# Editing a minibinder against the ribonuclease VapC

A tryptophan, set in a helix between an arginine and a nearby aspartate, is the most distinctive residue of this site on ribonuclease VapC from an Omnitrophica bacterium. The binder was a 93-residue miniprotein, and each variant was built on the current lead and compared with it. All structures here were predicted by computer, and the outcomes were calculated from their interfaces rather than measured.

Target sequence: MKCFVDSSAWIALADRTDQYHLQASAFLRQLSASDLLHTSNYVLAETITRLRRTAGHHVAVRWAEDCRKSHLLHIHYGDQEVDDAALQIFKKYADQELSFVDCASMALMERLNIERIFAFDEDFRKSGFLLVP

Starting binder: MEKVDFKILPMPIPDDDILSFARVWVTRSNGTKLVIDFVTNIDGTPQGATVYADNGEVFSDEDKKELAQAITDFQNDKISEEELRDRLSEILL

Backbone model:
Amino acid sequence: MKCFVDSSAWIALADRTDQYHLQASAFLRQLSASDLLHTSNYVLAETITRLRRTAGHHVAVRWAEDCRKSHLLHIHYGDQEVDDAALQIFKKYADQELSFVDCASMALMERLNIERIFAFDEDFRKSGFLLVP
Amino acid sequence: MEKVDFKILPMPIPDDDILSFARVWVTRSNGTKLVIDFVTNIDGTPQGATVYADNGEVFSDEDKKELAQAITDFQNDKISEEELRDRLSEILL
Repeated sequence: MKCFVDSSAWIALADRTDQYHLQASAFLRQLSASDLLHTSNYVLAETITRLRRTAGHHVAVRWAEDCRKSHLLHIHYGDQEVDDAALQIFKKYADQELSFVDCASMALMERLNIERIFAFDEDFRKSGFLLVP
Repeated sequence: MEKVDFKILPMPIPDDDILSFARVWVTRSNGTKLVIDFVTNIDGTPQGATVYADNGEVFSDEDKKELAQAITDFQNDKISEEELRDRLSEILL
């Protein structure tokens, strides 16, 4: 299974009191060694920044380093083509609360032919992606 | 020699006294799938491992200790990924 991971999923995993914590944890348990998760440097930047506030600098650094060792998690670094595509998506959905990072995720998912996003933001479903779990 | 296939994902941590939480997905050559949840204390020592097997298999406390030590050694850069695969294979096969 191919799945893109949004910041809202990482945040839900990071906070035991998050309303989606148990759903997020259960979804990951169903994966296997044959599955691949995809994310972006933009999403990781948001997540690392959040972890510094909630769990501390040392923990955020360790998580960031460990993500780079993971073969289950493929980190995509945006280029100018991704940024340009993200800007077009951002302009198209003027009436939604999509962040630029969300639009960069959508641009990467289109490039990679990924339909599923691990997220808890309904705007992804409204934009035509398969929101999981 | 048969070896397990595995992938490891660091999980974000909600707790200040935990250095890392990792989930390891293992596939054995017979197709059995395992999920190992592993926690490292803030001082870098293993706290423990929980094993979920799709066939309901139960692992001994000694096996769990060996798994926790192997994964901790890998995350602390004391052993390579290939050495981790070997140690997991010895415990799980």

## R23F and V35D

With R23F and V35D, the binder likely ranked below the starting design. The edits removed a positive charge from its second strand and put a negative one into its third. Neither design could be placed reliably on the target, so there were no contacts to explain the drop.

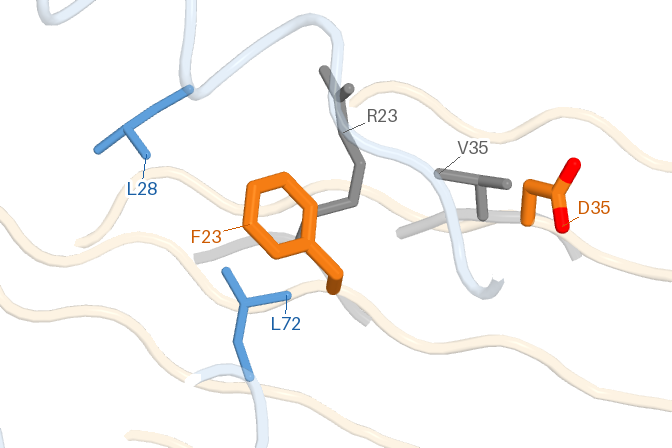
R23F and V35D near target L28 and L72, with the old binder overlaid on the new pose, old side chains gray, new ones orange and target residues blue. Each close-up shows one of several predicted models, with close polar atoms joined by dashes; only those that persist from model to model count as bonds in the text.

## L9V

For L9V, predicted binding got worse. Valine shortened a hydrophobic side chain in the binder's first strand, but the binding mode stayed too uncertain to say why that mattered.

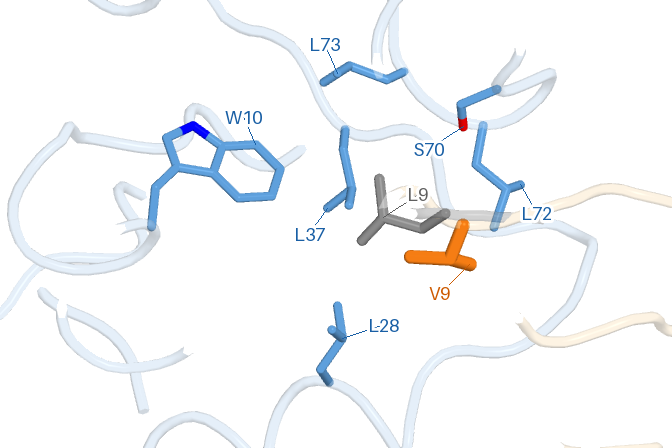
L9V with target W10, L28 and L72.

## L9E

The predicted affinity with L9E trailed that of the starting design. This put a charge at the same strand position, again without a trustworthy pose to interpret.

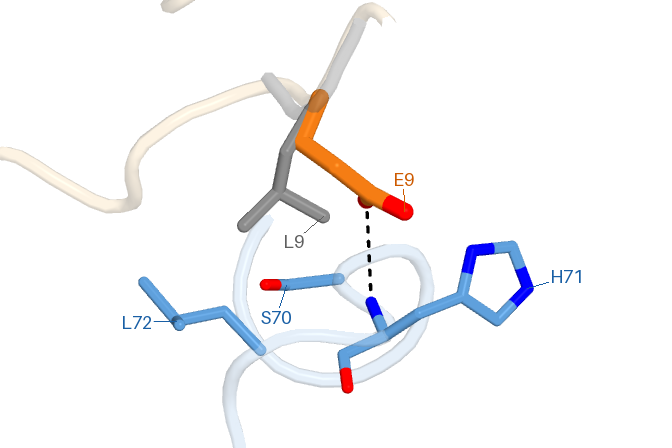
L9E near target S70, H71 and L72, with the old binder overlaid on the new pose.

## K7Y

The K7Y variant showed essentially unchanged predicted binding. An aromatic ring in place of the first-strand lysine left the pose unresolved, and the starting design remained the current lead.

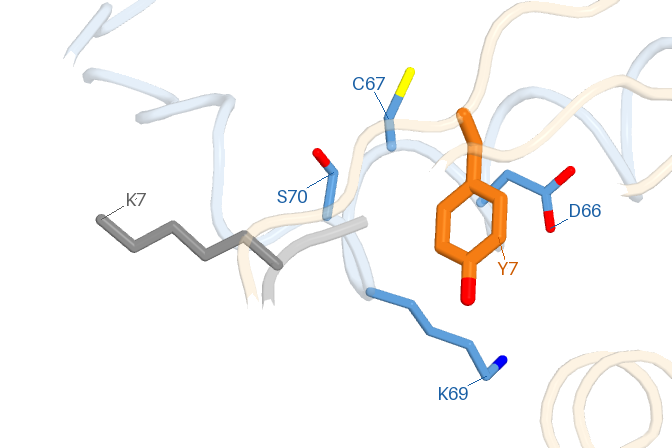
K7Y near target D66, K69 and S70, with the old binder overlaid on the new pose.

## L19W

With L19W, the binder likely ranked far above the current lead, and the edit was kept. A credible pose appeared for the first time, with the second-strand tryptophan lying against target V59 and R62. An indole offers a broad face to both a valine and an arginine's long side chain, which may have anchored the binder.

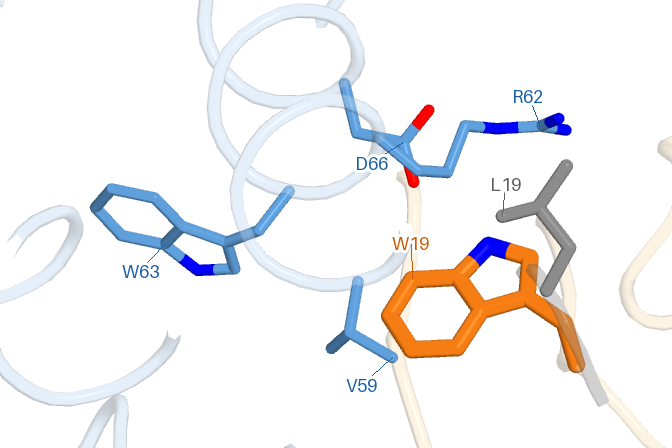
L19W with target V59, R62, W63 and D66, with the old binder overlaid on the new pose.

## R23M

When it came to R23M, predicted binding got much worse. Binder R23 had hydrogen-bonded to the backbone of target R29, and with methionine the pose became unreliable. Methionine has similar reach but cannot donate that bond, so the arginine's polar tip probably helped hold the binder in place.

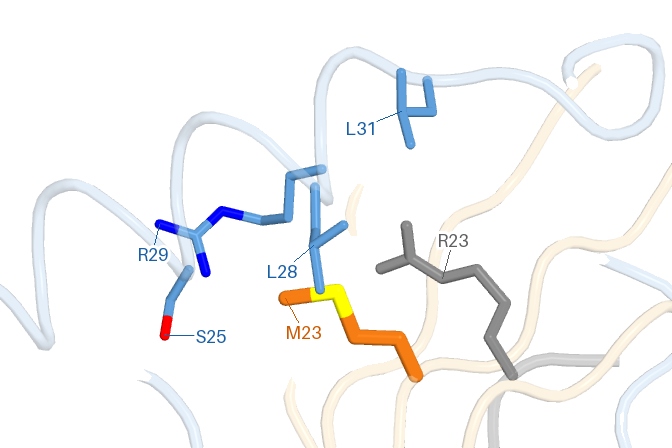
R23M with target S25, L28, R29 and L31.

## F6S and W25L

The affinity expected from F6S with W25L fell far short of the current lead's. Binder F6 had rested against target H71, and binder W25 against target S32, A33 and L72. Without the two rings, no dependable pose remained. Lost packing against these loops was a plausible cause, though neither edit was tested alone.

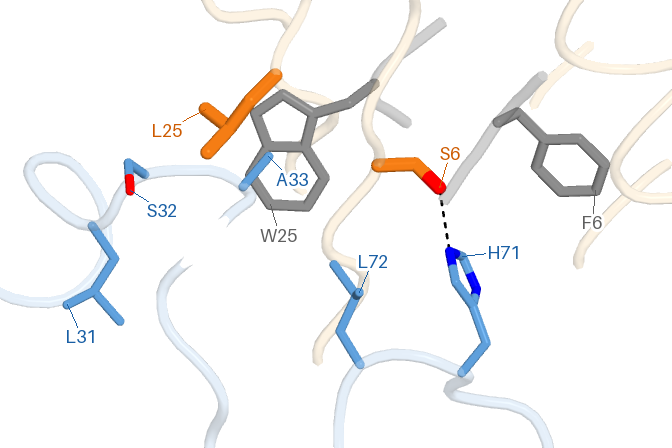
F6S and W25L with target S32, A33, H71 and L72.

## P10F and P12I

The P10F, P12I variant showed improved predicted binding and became the current lead. Binder P10 had touched target D66 and S70, whereas F10 lay against D66 and K69 and hydrogen-bonded to S70 through its backbone. Binder I12 kept the proline's contact with target W63 and added R62.

Elsewhere, binder I8 gained a backbone hydrogen bond with target L72, binder M11 reached target L13, and binder Q75 bonded to target R62. Proline has no backbone NH and restricts a strand's shape, so replacing both may have let this strand settle against the target. The credit belonged to the pair.

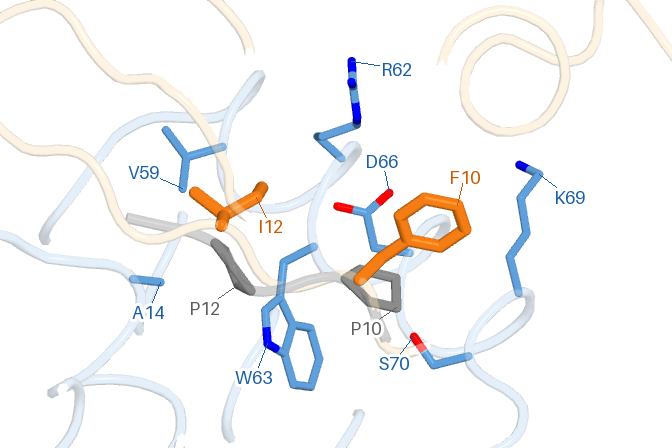
P10F and P12I with target R62, W63, D66, K69 and S70.

## L9T

With L9T, the binder likely ranked far below the current lead. Binder L9 had nestled against target L28, while threonine touched L72 instead. Binder K7 and I8 lost their links to target L72, and binder M11 left target W10. New contacts, including a salt bridge from binder D15 to target R16, did not compensate. As with valine and glutamate earlier, the result suggested a need for leucine's nonpolar bulk.

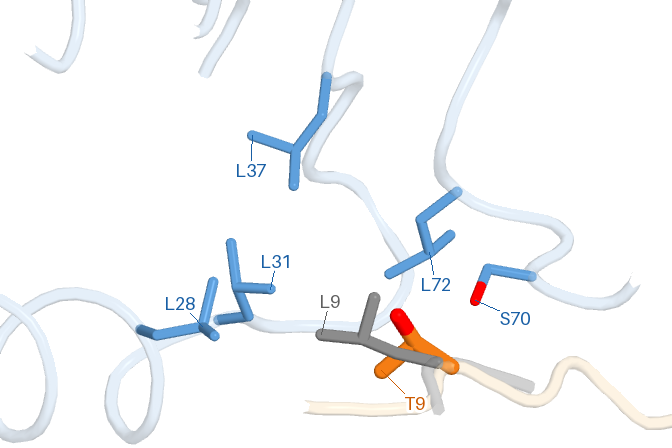
L9T with target L28, L31 and L72.

## I12F

For I12F, predicted binding stayed about where it was, and isoleucine was retained. The ring kept target W63 and traded R62 for A14 and V59, while binder M11 lost target L13 and binder Q75 lost target R62. This patch seemed to accept either hydrophobic shape, with gains and losses roughly cancelling.

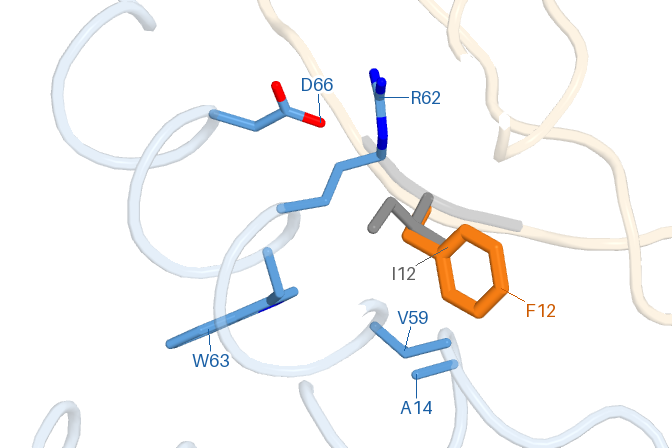
I12F with target A14, V59, R62 and W63.

## F10V

The predicted affinity with F10V roughly equalled that of the current lead, which kept its phenylalanine. Valine gave up target K69 but preserved the D66 contact and the backbone hydrogen bond to S70, while several other contacts rearranged. The ring therefore looked dispensable.

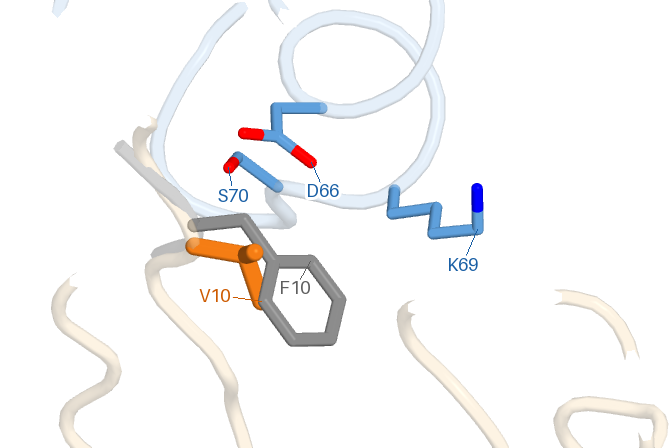
F10V with target D66, K69 and S70.

## E81L

The E81L variant showed reduced predicted binding. From the binder's second helix, E81 had both touched and hydrogen-bonded to target H71, and leucine could only touch it. Binder F6 and K7 also lost their packing against that target loop, suggesting that the glutamate helped organize the contacts around the histidine.

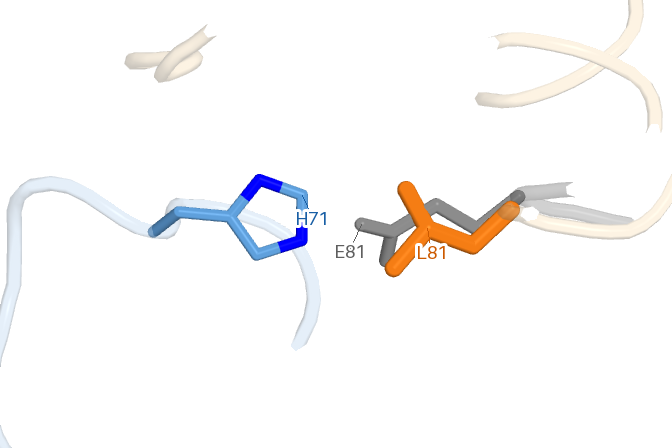
E81L with target H71.

## D16A

With D16A, the binder likely ranked alongside the current lead, and the edit was not kept. Binder D16, in a loop, had formed a salt bridge with target R16, which alanine merely grazed. Loop salt bridges often compete with water, which might explain why this one counted for little.

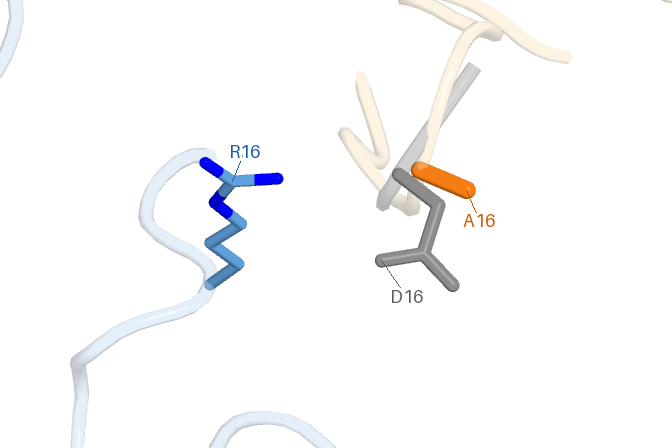
D16A with target R16.

## L9E on the current lead

When L9E was tried in this new background, predicted binding got worse. Like threonine, glutamate left target L28 for L72. The backbone hydrogen bonds from binder I8 to target L72 and binder F10 to target S70 disappeared, as did binder M11's contact with target W10. A carboxylate suits a leucine-lined patch poorly and probably unseated the strand.

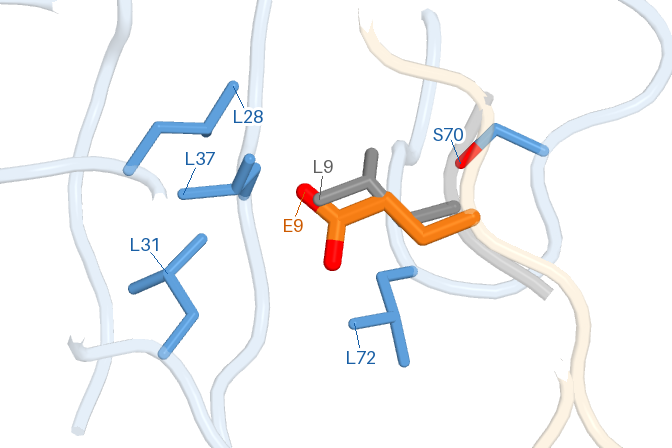
L9E with target L28, L31 and L72.

## I8A

The affinity predicted for I8A exceeded that of the current lead, and the edit was carried forward. Alanine kept the backbone hydrogen bonding to target H71, but lost isoleucine's packing against it and the backbone bond to target L72. Binder Q75 also lost its bond to target R62. These losses did not explain the gain, though a smaller side chain may have eased crowding.

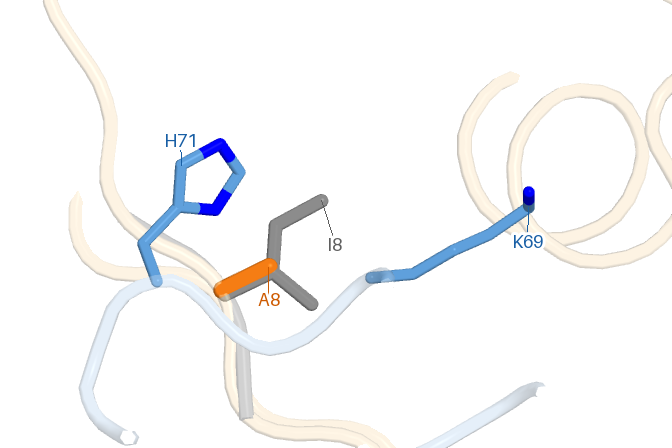
I8A with target K69 and H71.

## M11L

The M11L variant showed sharply reduced predicted binding. Both side chains touched target W10, L13 and L28, but with leucine, binder P14 lost its backbone hydrogen bond to target H21 and binder F21 came away from target R29. Flexible, unbranched methionine may have fitted this hydrophobic cluster in a way that leucine could not without shifting the binder.

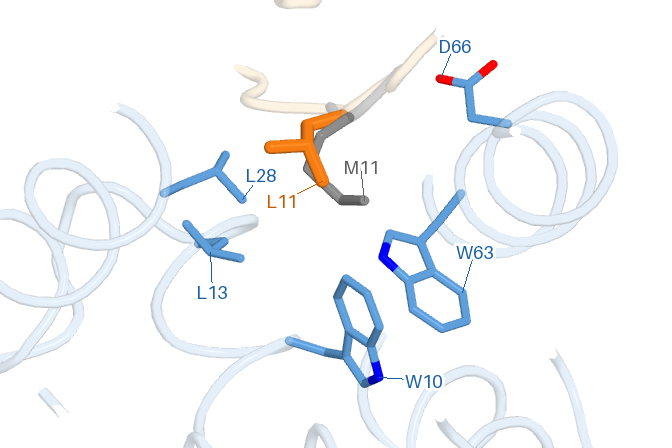
M11L with target W10, L13 and L28.

## Q75R

With Q75R, the binder likely ranked above the current lead and replaced it. Q75, in the binder's first helix, had hydrogen-bonded to target D66. Arginine made that a salt bridge and also lay against target R62. The new charge pairing and packing apparently outweighed having two positive charges close together.

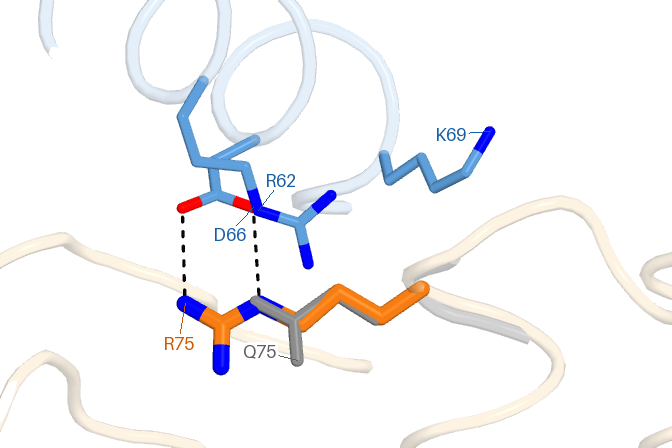
Q75R with target R62, D66 and K69.

## F10W

When it came to F10W, predicted binding got much worse, and phenylalanine stayed. The tryptophan kept the contacts with target D66 and K69 and the backbone bond to S70, adding packing against S70 and a hydrogen bond to K69's backbone. The contacts did not account for the drop. Since valine had been tolerated, the indole may simply have been too large.

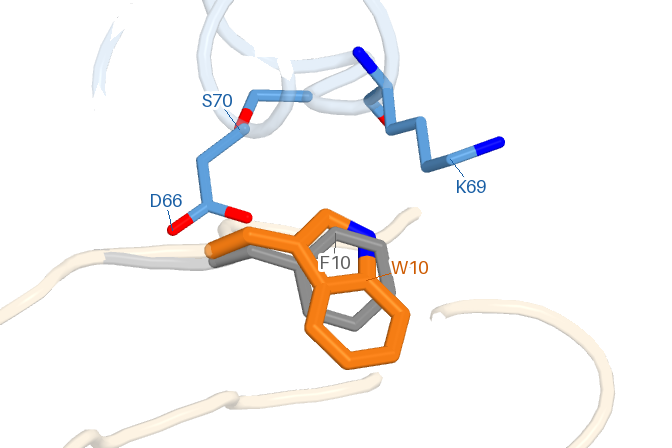
F10W with target D66, K69 and S70.

## The final design

The best design overall combined I8A, P10F, P12I, L19W and Q75R. It had a confidently modelled interface and was predicted to bind far better than the start.

Final binder: MEKVDFKALFMIIPDDDIWSFARVWVTRSNGTKLVIDFVTNIDGTPQGATVYADNGEVFSDEDKKELAQAITDFRNDKISEEELRDRLSEILL

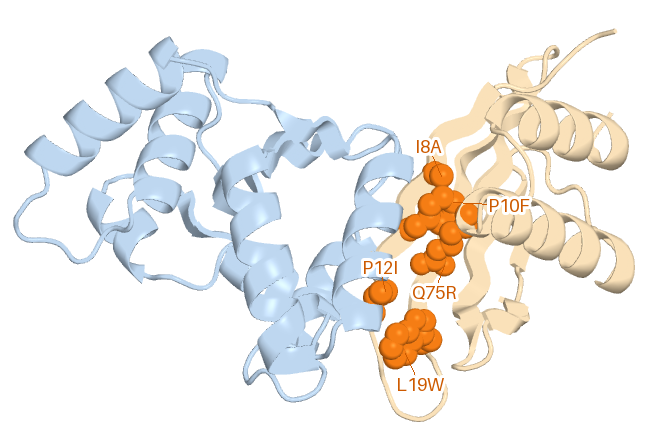
The final complex, with the target pale blue, the binder pale orange and side chains that differ from the start as orange spheres.

## What this target wants from a binder

The predictions favored a first strand whose backbone hydrogen-bonded along target S70, H71 and L72. On that strand, they preferred a small residue at binder position 8, leucine at 9 against target L28, and methionine at 11 against target W10, L13 and L28. Phenylalanine or valine served at binder position 10, and isoleucine or phenylalanine at 12, beside target W63.

Around the strand, they favored binder W19 against the target helix carrying V59, along with three polar partners: binder R23 for the backbone of target R29, binder E81 for target H71, and binder R75 for target D66. The salt bridge to target R16 appeared optional.

The changes to avoid, by these predictions, were shorter or polar residues at binder position 9, tryptophan at 10, leucine at 11, and nonpolar replacements for R23 or E81. Keeping prolines at both 10 and 12 was also disfavored, as was removing the rings at 6 and 25 together.